Side-chain swaps in a nanobody directed at the bacterial ribonuclease VapC

The starting design is a 118-residue nanobody (VHH) that sits against a largely helical surface of the ribonuclease VapC, engaging it through all three CDR loops and a little of its framework. Structures and outcomes alike come from computation rather than measurement, so every effect on binding is a prediction.

Target sequence: MSEILVDTCVWIDFFAGRPLPRLEEALQEGRVRLSPVVAAELLSGARTGAEQKKLRAFLLELETPEFGIGHWFEVGALRQKLMKRGLQVSTPDAHVAQAALDGGGSLYSFDKIFQKMAAWIPLKIIV

Starting binder sequence: QVQLQESGGGLVQAGGSLRLSCAASGYSVDDMNVGWYRQAPGKEREFVAAINFLGNINYADSVKGRFTISRDNAKNTVYLQMNSLKPEDTAVYYCAALRLGRGSKLYWGQGTQVTVSS

Backbone model:
């Protein structure tokens, strides 16, 4: 069973009520991985304390890989590599890409930037 | 264990209305993503409407403005009010609930037939 890192935009659609069968299947199979950066972005978008409480409770049930300083050095190196190829990538996006690579390379995201990154790194983008 | 029981289907003339009910037991509808799906003969199951654990609602484009999903937490029931029904709405309608938390689990009801005659 391959792990899937799920990006903020996918979570936003899911929490807005959009049916996402591939996400639902991954959740049932325990394959979903949550980035702390994605979790922070999701919580900052909560409209009420009640909504934040429900979001926090759900996100705590997900597996979150550990990220020490070495990961962030790799994120910086990845950003530099991609910039040399003419690709401007934010630190959050580079982190998401690197986290996906560390977990087997599968990333669920609607953001086209990751398709562009996949030309240079072995990402498998699920849409 | 969550159990879902649909009711309210039947035969109706085009332009008519039906209200489907999905009564849940074993877990609160307020803490699940609950939705309606439909499957016409020879077609794949398709999304109709959902209300999630945060209270957000989404509709398929084909039913927007005609169908309304709602939730009654006291009765632990989710409703689908279907107005201005068309023959193309004819299908078996399924309630589905995604229980969120420790090992998310998807539950399905048995389905209820909706037939819209012209």
């Amino acid at each position: 069973m391959s792990e899937i890192l799920v990006d903020t935009c996918v979570w936003i659609d899911f929490f807005a009520g959009r049916p996402l069968p591939r996400l639902e299947e991954a959740l049932q199979e325990g394959r979903v991985r949550l980035s702390p950066v994605v979790a922070a972005e999701l919580l900052s978008g909560a409209r009420t304390g009640a909504e934040q409480k429900k979001l926090r409770a759900f996100l705590l049930e997900l597996e979150t890989p550990e990220f020490g300083i070495g990961h962030w050095f790799e994120v910086g190196a990845l950003r530099q590599k991609l910039m040399k190829r003419g690709l401007q990538v934010s630190t959050p996006d580079a982190h998401v890409a690197q986290a996906a690579l560390d977990g087997g390379g599968s990333l669920y995201s609607f953001d086209k930037i990751f398709q562009k990154m996949a030309a240079w790194i072995p990402l498998k983008i699920i849409v | 264990q969550v159990q879902l029981q649909e009711s309210g289907g039947g035969l109706v003339q085009a332009g008519g209305s039906l209200r489907l009910s999905c009564a849940a037991s074993g877990y609160s509808v307020d803490d699940m993503n609950v939705g309606w799906y439909r499957q016409a003969p020879g077609k794949e199951r398709e999304f109709v409407a959902a209300i999630n654990f945060l209270g957000n609602i989404n509709y398929a484009d084909s039913v927007k403005g005609r169908f309304t999903i709602s939730r009654d937490n006291a009765k632990n029931t989710v409703y689908l009010q279907m107005n201005s029904l068309k023959p193309e709405d004819t299908a078996v309608y399924y309630c589905a609930a995604l229980r969120l938390g420790r090992g998310s689990k998807l539950y399905w009801g048995q389905g209820t037939q909706v037939t819209v005659s012209s």

Residues are numbered sequentially along each chain, not by an antibody scheme. In the binder's CDR1, Asp30 and Asp31 form salt bridges with target Lys54, and Asp30 also hydrogen-bonds to it through the backbone. In CDR2, Phe53 lies against target Phe15, Lys54 and Phe58, with a backbone hydrogen bond to that lysine, while Leu54 meets target Phe15, Glu51, Lys54 and Leu55. Binder Asn52 and Asn56 hydrogen-bond to the backbone of target Phe15. Binder Asn56, Asn58 and the framework residue Phe47 rest against target Ala16, Gly17 and Pro19, respectively.

In CDR3, Leu98 contacts target Phe14 and Glu24, Leu100 contacts target Phe58, Ser104 contacts target Leu27, and Leu106 makes a backbone hydrogen bond to target Gln28. Each mutant below carries one swap and is compared with the template, meaning the best design so far. The starting design is the first template.

(1) Swapping in isoleucine in place of Leu54, in the binder's CDR2, is predicted to leave a far weaker binder. The leucine lies among target Phe15, Glu51, Lys54 and Leu55, whereas the mutant cannot be placed on the target with confidence, so it has no reliable contacts to compare. The two side chains are equal in size and similarly hydrophobic, but isoleucine branches next to the backbone, which may suit this loop less well. The template is unchanged.

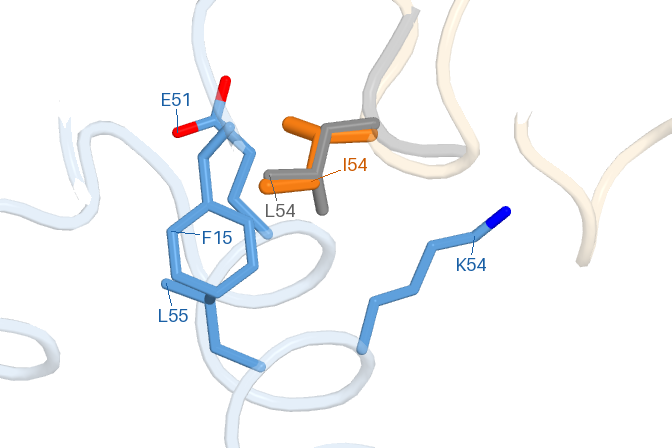
Isoleucine in place of binder Leu54 beside target Phe15, Glu51, Lys54 and Leu55, with the old side chain in gray, the new one in orange and the target's residues in blue. Dashes in these pictures mark polar contacts in a single prediction; only those that persist from model to model count as bonds in the text.

(2) For threonine in place of Ala50, also in CDR2, the predicted call is better. The alanine only grazes Gly17, in a loop of the target, while threonine sits firmly against it. Glycine has no side chain and leaves its backbone exposed, so a somewhat larger binder residue can probably fill the space above it without crowding. This mutant becomes the template.

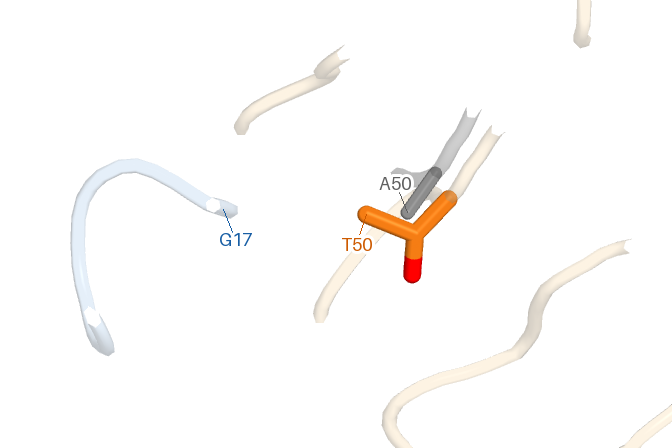
Threonine in place of binder Ala50, shown with target Gly17.

(3) With aspartate in place of Asn56 in CDR2, interaction with the target is expected to be strongly disfavoured. The asparagine hydrogen-bonds to the backbone of target Phe15 and leans on Ala16, but the mutant has no dependable modelled position. Aspartate keeps the shape of asparagine while exchanging an amide that can donate hydrogen bonds for a negative carboxylate that ordinarily cannot. The amide may therefore be what this stretch of target backbone needs. The template keeps Asn56.

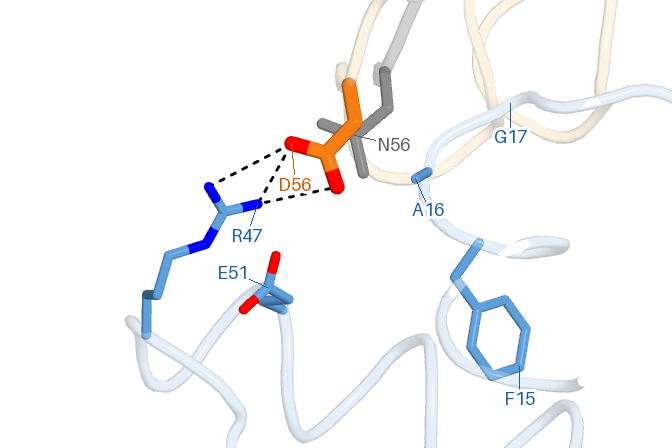
Aspartate in place of binder Asn56, shown with target Phe15, Ala16, Gly17, Arg47 and Glu51.

(4) With arginine in place of Lys105 in CDR3, the binder is predicted to bind the target less well. Both side chains are long and positively charged, and both only brush target Gln28. The contacts do not explain the loss, and the swap is not carried forward.

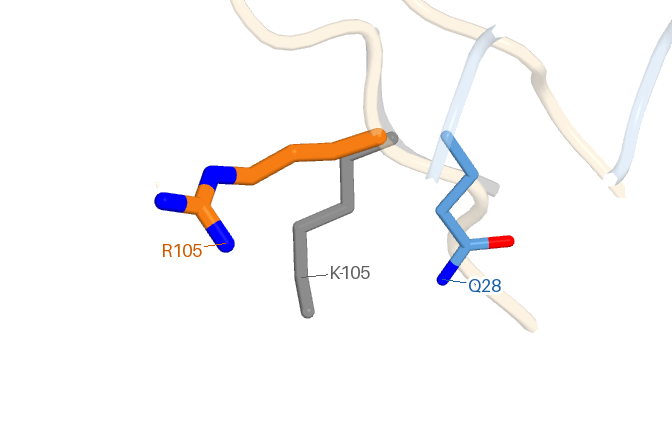
Arginine in place of binder Lys105, shown with target Gln28.

(5) Serine in place of Asn56 is expected to make the binder much weaker. Like asparagine, serine hydrogen-bonds to the backbone of target Phe15 and touches Ala16. The differences lie nearby, where binder Asn58 gains a hydrogen bond to the backbone of target Gly17 and binder Thr50 loses its contact with that glycine. The shorter side chain may shift how CDR2 sits, although these changes hardly account for so large a drop. Together with the aspartate mutant, this suggests that position 56 needs both the reach and the amide of asparagine, which is retained.

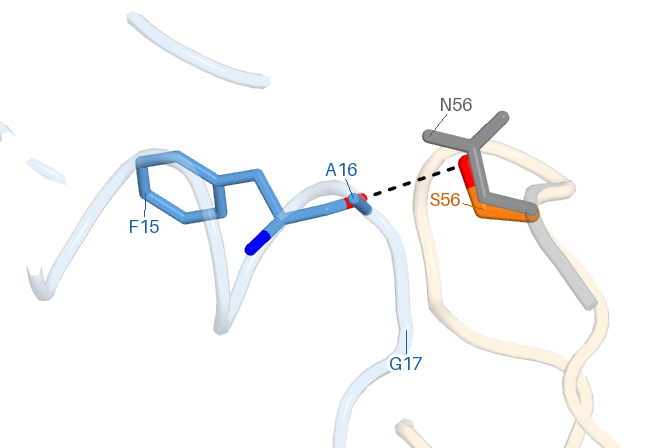
Serine in place of binder Asn56, shown with target Phe15, Ala16 and Gly17.

(6) Aspartate in place of Gly101 in CDR3 makes essentially no difference to predicted binding. Glycine scarcely reaches target Glu61, and aspartate comes into fuller contact with it. Both aspartate and glutamate are negatively charged, so any benefit from the added contact may be cancelled by repulsion. The template stays as it is.

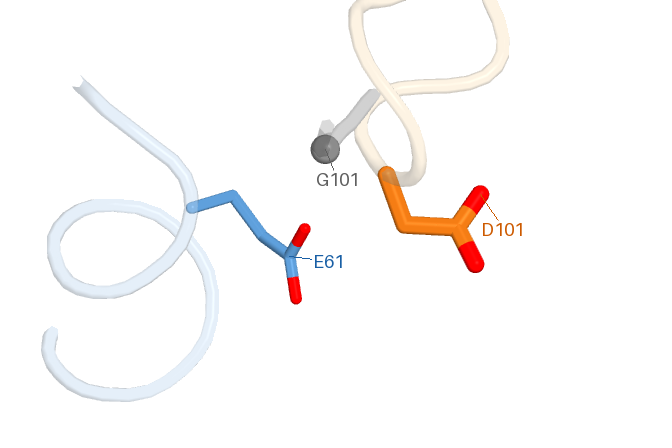
Aspartate in place of binder Gly101, shown with target Glu61.

(7) When isoleucine in place of Leu54 is tried again, now on the template carrying Thr50, the modelled interaction is disfavoured. In this template the leucine rests against target Phe15 and Lys54. Isoleucine keeps Phe15 and picks up Glu51 and Leu55, but loses the target lysine. The drop is smaller than in the first mutant, yet its direction is the same, which suggests that the shape of the side chain matters more here than how many neighbours it touches. Leu54 stays in the binder.

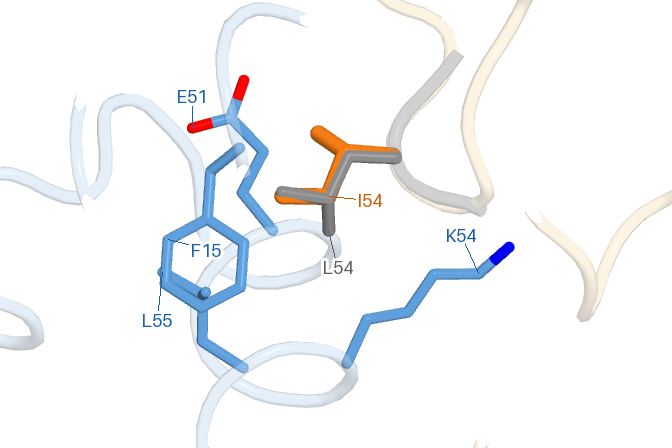
Isoleucine in place of binder Leu54, shown with target Phe15, Glu51, Lys54 and Leu55.

(8) With glycine in place of Asn52 in CDR2, the binder is predicted to bind far worse. The asparagine hydrogen-bonds to the backbone of target Phe15, and without it the model finds no convincing arrangement of the complex. Glycine offers no side chain for such a bond and makes the loop more flexible. Either effect could unsettle the neighbouring binder residues Phe53 and Leu54. The swap is discarded.

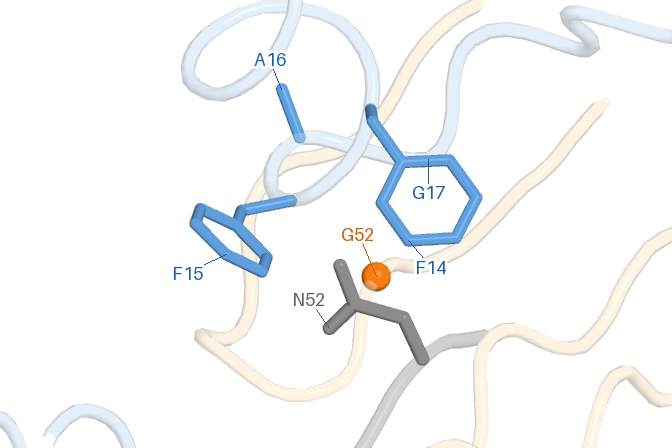
Glycine in place of binder Asn52, shown with target Phe14, Phe15, Ala16 and Gly17.

(9) Swapping in histidine in place of Leu54 is expected to weaken binding greatly. The leucine lies against target Phe15 and Lys54, while the position of the mutant on the target is too uncertain to interpret. A flat, polar ring is probably a poor substitute for an aliphatic side chain here. Since hydrophobic isoleucine also falls short, the site appears to select for the shape of leucine as well as its nonpolar character. The template is unchanged.

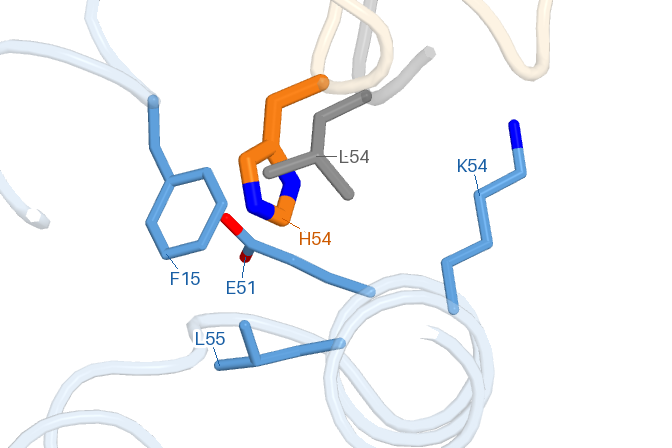
Histidine in place of binder Leu54, shown with target Phe15, Glu51, Lys54 and Leu55.

(10) For lysine in place of Leu106 in CDR3, the prediction is better binding. The leucine rests on target Gln28 and makes a backbone hydrogen bond to it. Lysine keeps the hydrogen bond and trades the packing for a salt bridge with target Glu24. Elsewhere, binder Asn58 gains a hydrogen bond to the backbone of target Gly17. That bond also appears in the much poorer Ser56 mutant, so the charge pairing is the likelier source of the gain. This mutant, with Thr50 and Lys106, becomes the template.

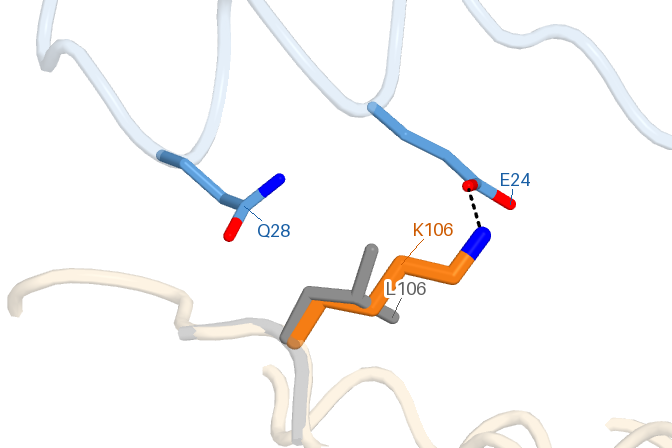
Lysine in place of binder Leu106, shown with target Glu24 and Gln28.

(11) With tryptophan in place of Leu100 in CDR3, the computed interaction is strongly disfavoured. In the template the leucine contacts both Phe14 and Phe58 of the target. Tryptophan keeps Phe58 but loses Phe14 and meets Glu61 instead. Its large, rigid ring system seems unable to occupy the leucine's place, so it exchanges a hydrophobic partner for a charged one. Leu100 is kept.

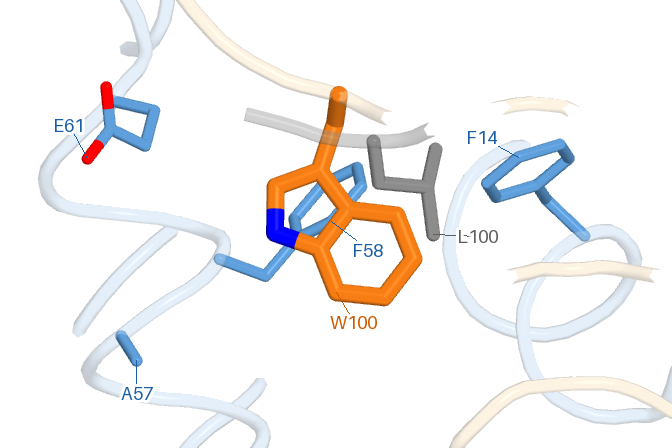
Tryptophan in place of binder Leu100, shown with target Phe14, Ala57, Phe58 and Glu61.

(12) With valine in place of Leu98, also in CDR3, the binder is predicted to hold the target much less well. Leucine reaches target Phe14 and Glu24, whereas valine, one carbon shorter, loses both and merely skims Gln28. Binder Lys106 also loses its backbone hydrogen bond to target Gln28. The length of leucine thus appears to support both its own contacts and the seating of the loop around it. The template keeps Leu98.

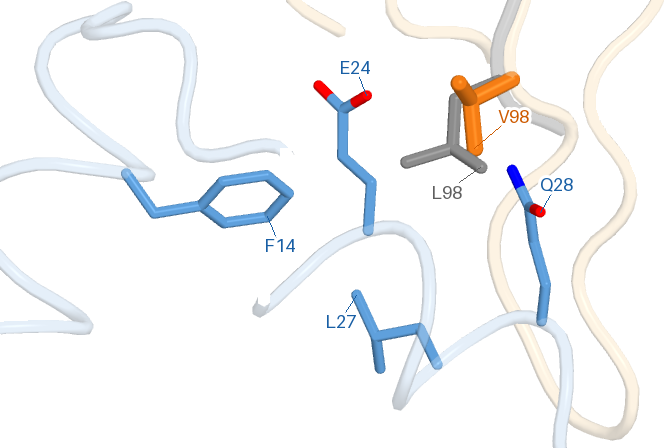
Valine in place of binder Leu98, shown with target Phe14, Glu24, Leu27 and Gln28.

(13) Methionine in place of Phe53 in CDR2 is expected to leave a weaker binder. The phenylalanine lies against target Phe15, Lys54 and Phe58. Methionine retains both aromatic partners and the backbone hydrogen bond to target Lys54, but no longer packs against the lysine. A narrow, flexible chain probably covers this surface less completely than a broad aromatic ring. The swap is not adopted.

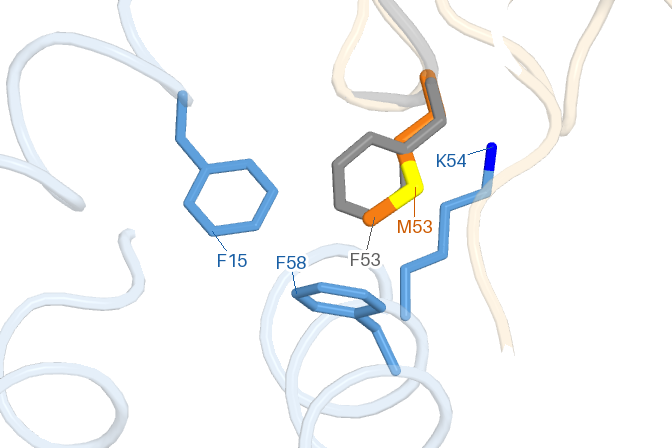
Methionine in place of binder Phe53, shown with target Phe15, Lys54 and Phe58.

(14) For threonine in place of Asn52, the predicted call is better. Both residues hydrogen-bond to the backbone of target Phe15, so the contacts alone do not explain the gain. The compact, branched side chain of threonine may present its hydroxyl with less freedom of movement and so steady the loop. This would also fit the poor showing of glycine, which offers neither a polar side chain nor restraint. The mutant becomes the template, now carrying Thr50, Thr52 and Lys106.

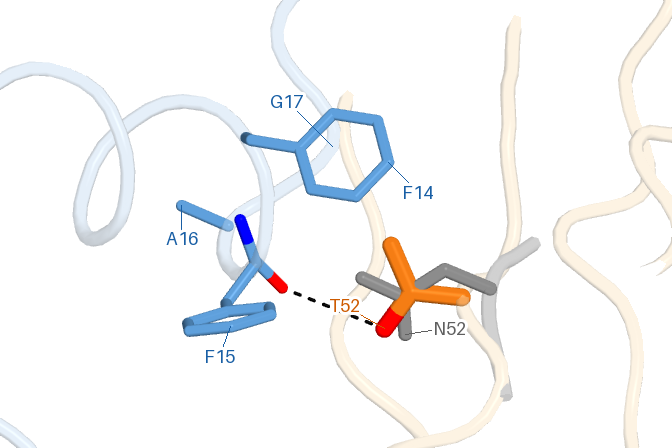
Threonine in place of binder Asn52, shown with target Phe14, Phe15, Ala16 and Gly17.

(15) With glutamate in place of Phe53, the modelled interaction is disfavoured. The backbone hydrogen bond to target Lys54 survives, but the ring's packing against target Phe15, Lys54 and Phe58 is lost, and no salt bridge forms with the lysine. Binder Thr52 and Leu100 come into contact with target Phe15, evidently without making up the difference. As with methionine, the result points to a preference for a broad, nonpolar ring. Phe53 remains.

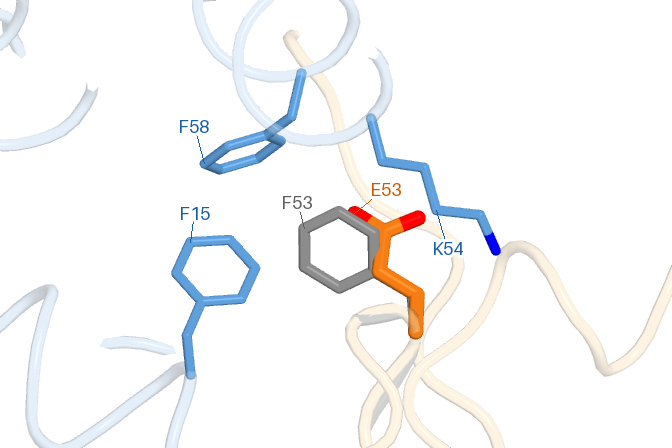
Glutamate in place of binder Phe53, shown with target Phe15, Lys54 and Phe58.

(16) With lysine in place of Arg102 in CDR3, the binder is predicted to bind about as well as before. Each side chain makes only glancing contact with target Glu61, and neither forms a salt bridge with it. The swap preserves the positive charge at what seems to be a peripheral position, and the template is unchanged.

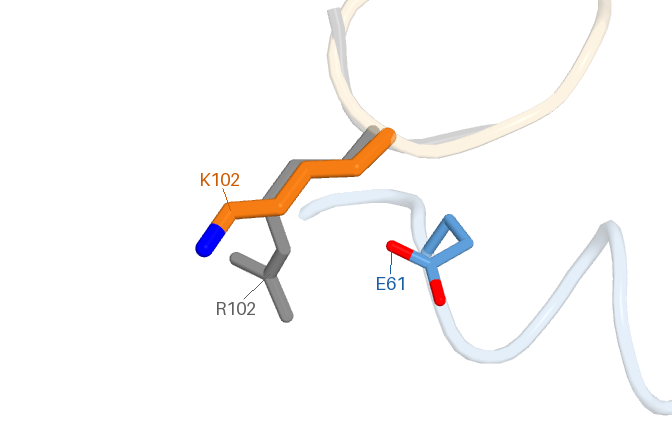
Lysine in place of binder Arg102, shown with target Glu61.

The best design overall carries threonine in place of Ala50, threonine in place of Asn52 and lysine in place of Leu106. It is predicted to bind far better than the starting design, and its interface is modelled with confidence. In this complex binder Asn56 also hydrogen-bonds to target Arg47, and binder Asp30 keeps its salt bridge with target Lys54, although Asp31 no longer makes one.

Final binder sequence: QVQLQESGGGLVQAGGSLRLSCAASGYSVDDMNVGWYRQAPGKEREFVATITFLGNINYADSVKGRFTISRDNAKNTVYLQMNSLKPEDTAVYYCAALRLGRGSKKYWGQGTQVTVSS

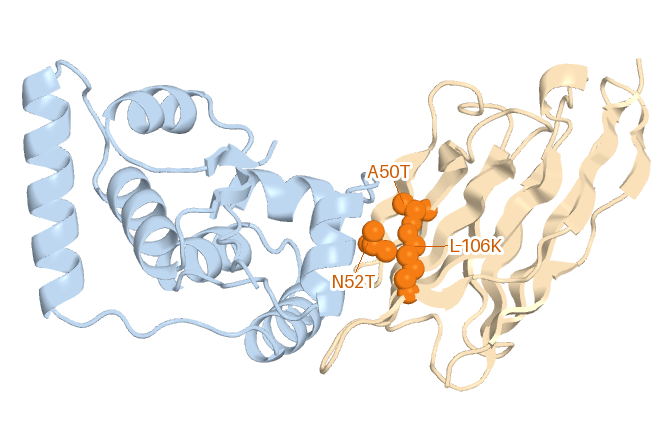
The whole final complex, with the target in pale blue, the binder in pale orange and the side chains that differ from the starting design as orange spheres.

Against this target, the predictions favour a binder that covers the hydrophobic patch of Phe14, Phe15 and Phe58 with closely fitting side chains: phenylalanine at binder position 53 and leucine at 54, 98 and 100. Along the target backbone from Phe15 to Gly17, they favour neutral polar residues, namely threonine at binder positions 50 and 52 and asparagine at 56, with Asn58 alongside. Complementary charges flank this core, with binder Lys106 paired to target Glu24 and the untested binder Asp30 paired to target Lys54. The swaps at binder positions 101 and 102, near target Glu61, offer no predicted advantage, and lysine is preferred to arginine at 105 for reasons that remain unclear. The predictions argue against shortening, enlarging or rebranching the core leucines, removing the ring at 53, stripping the side chain from 52, or exchanging the amide at 56 for an acid or a shorter hydroxyl side chain.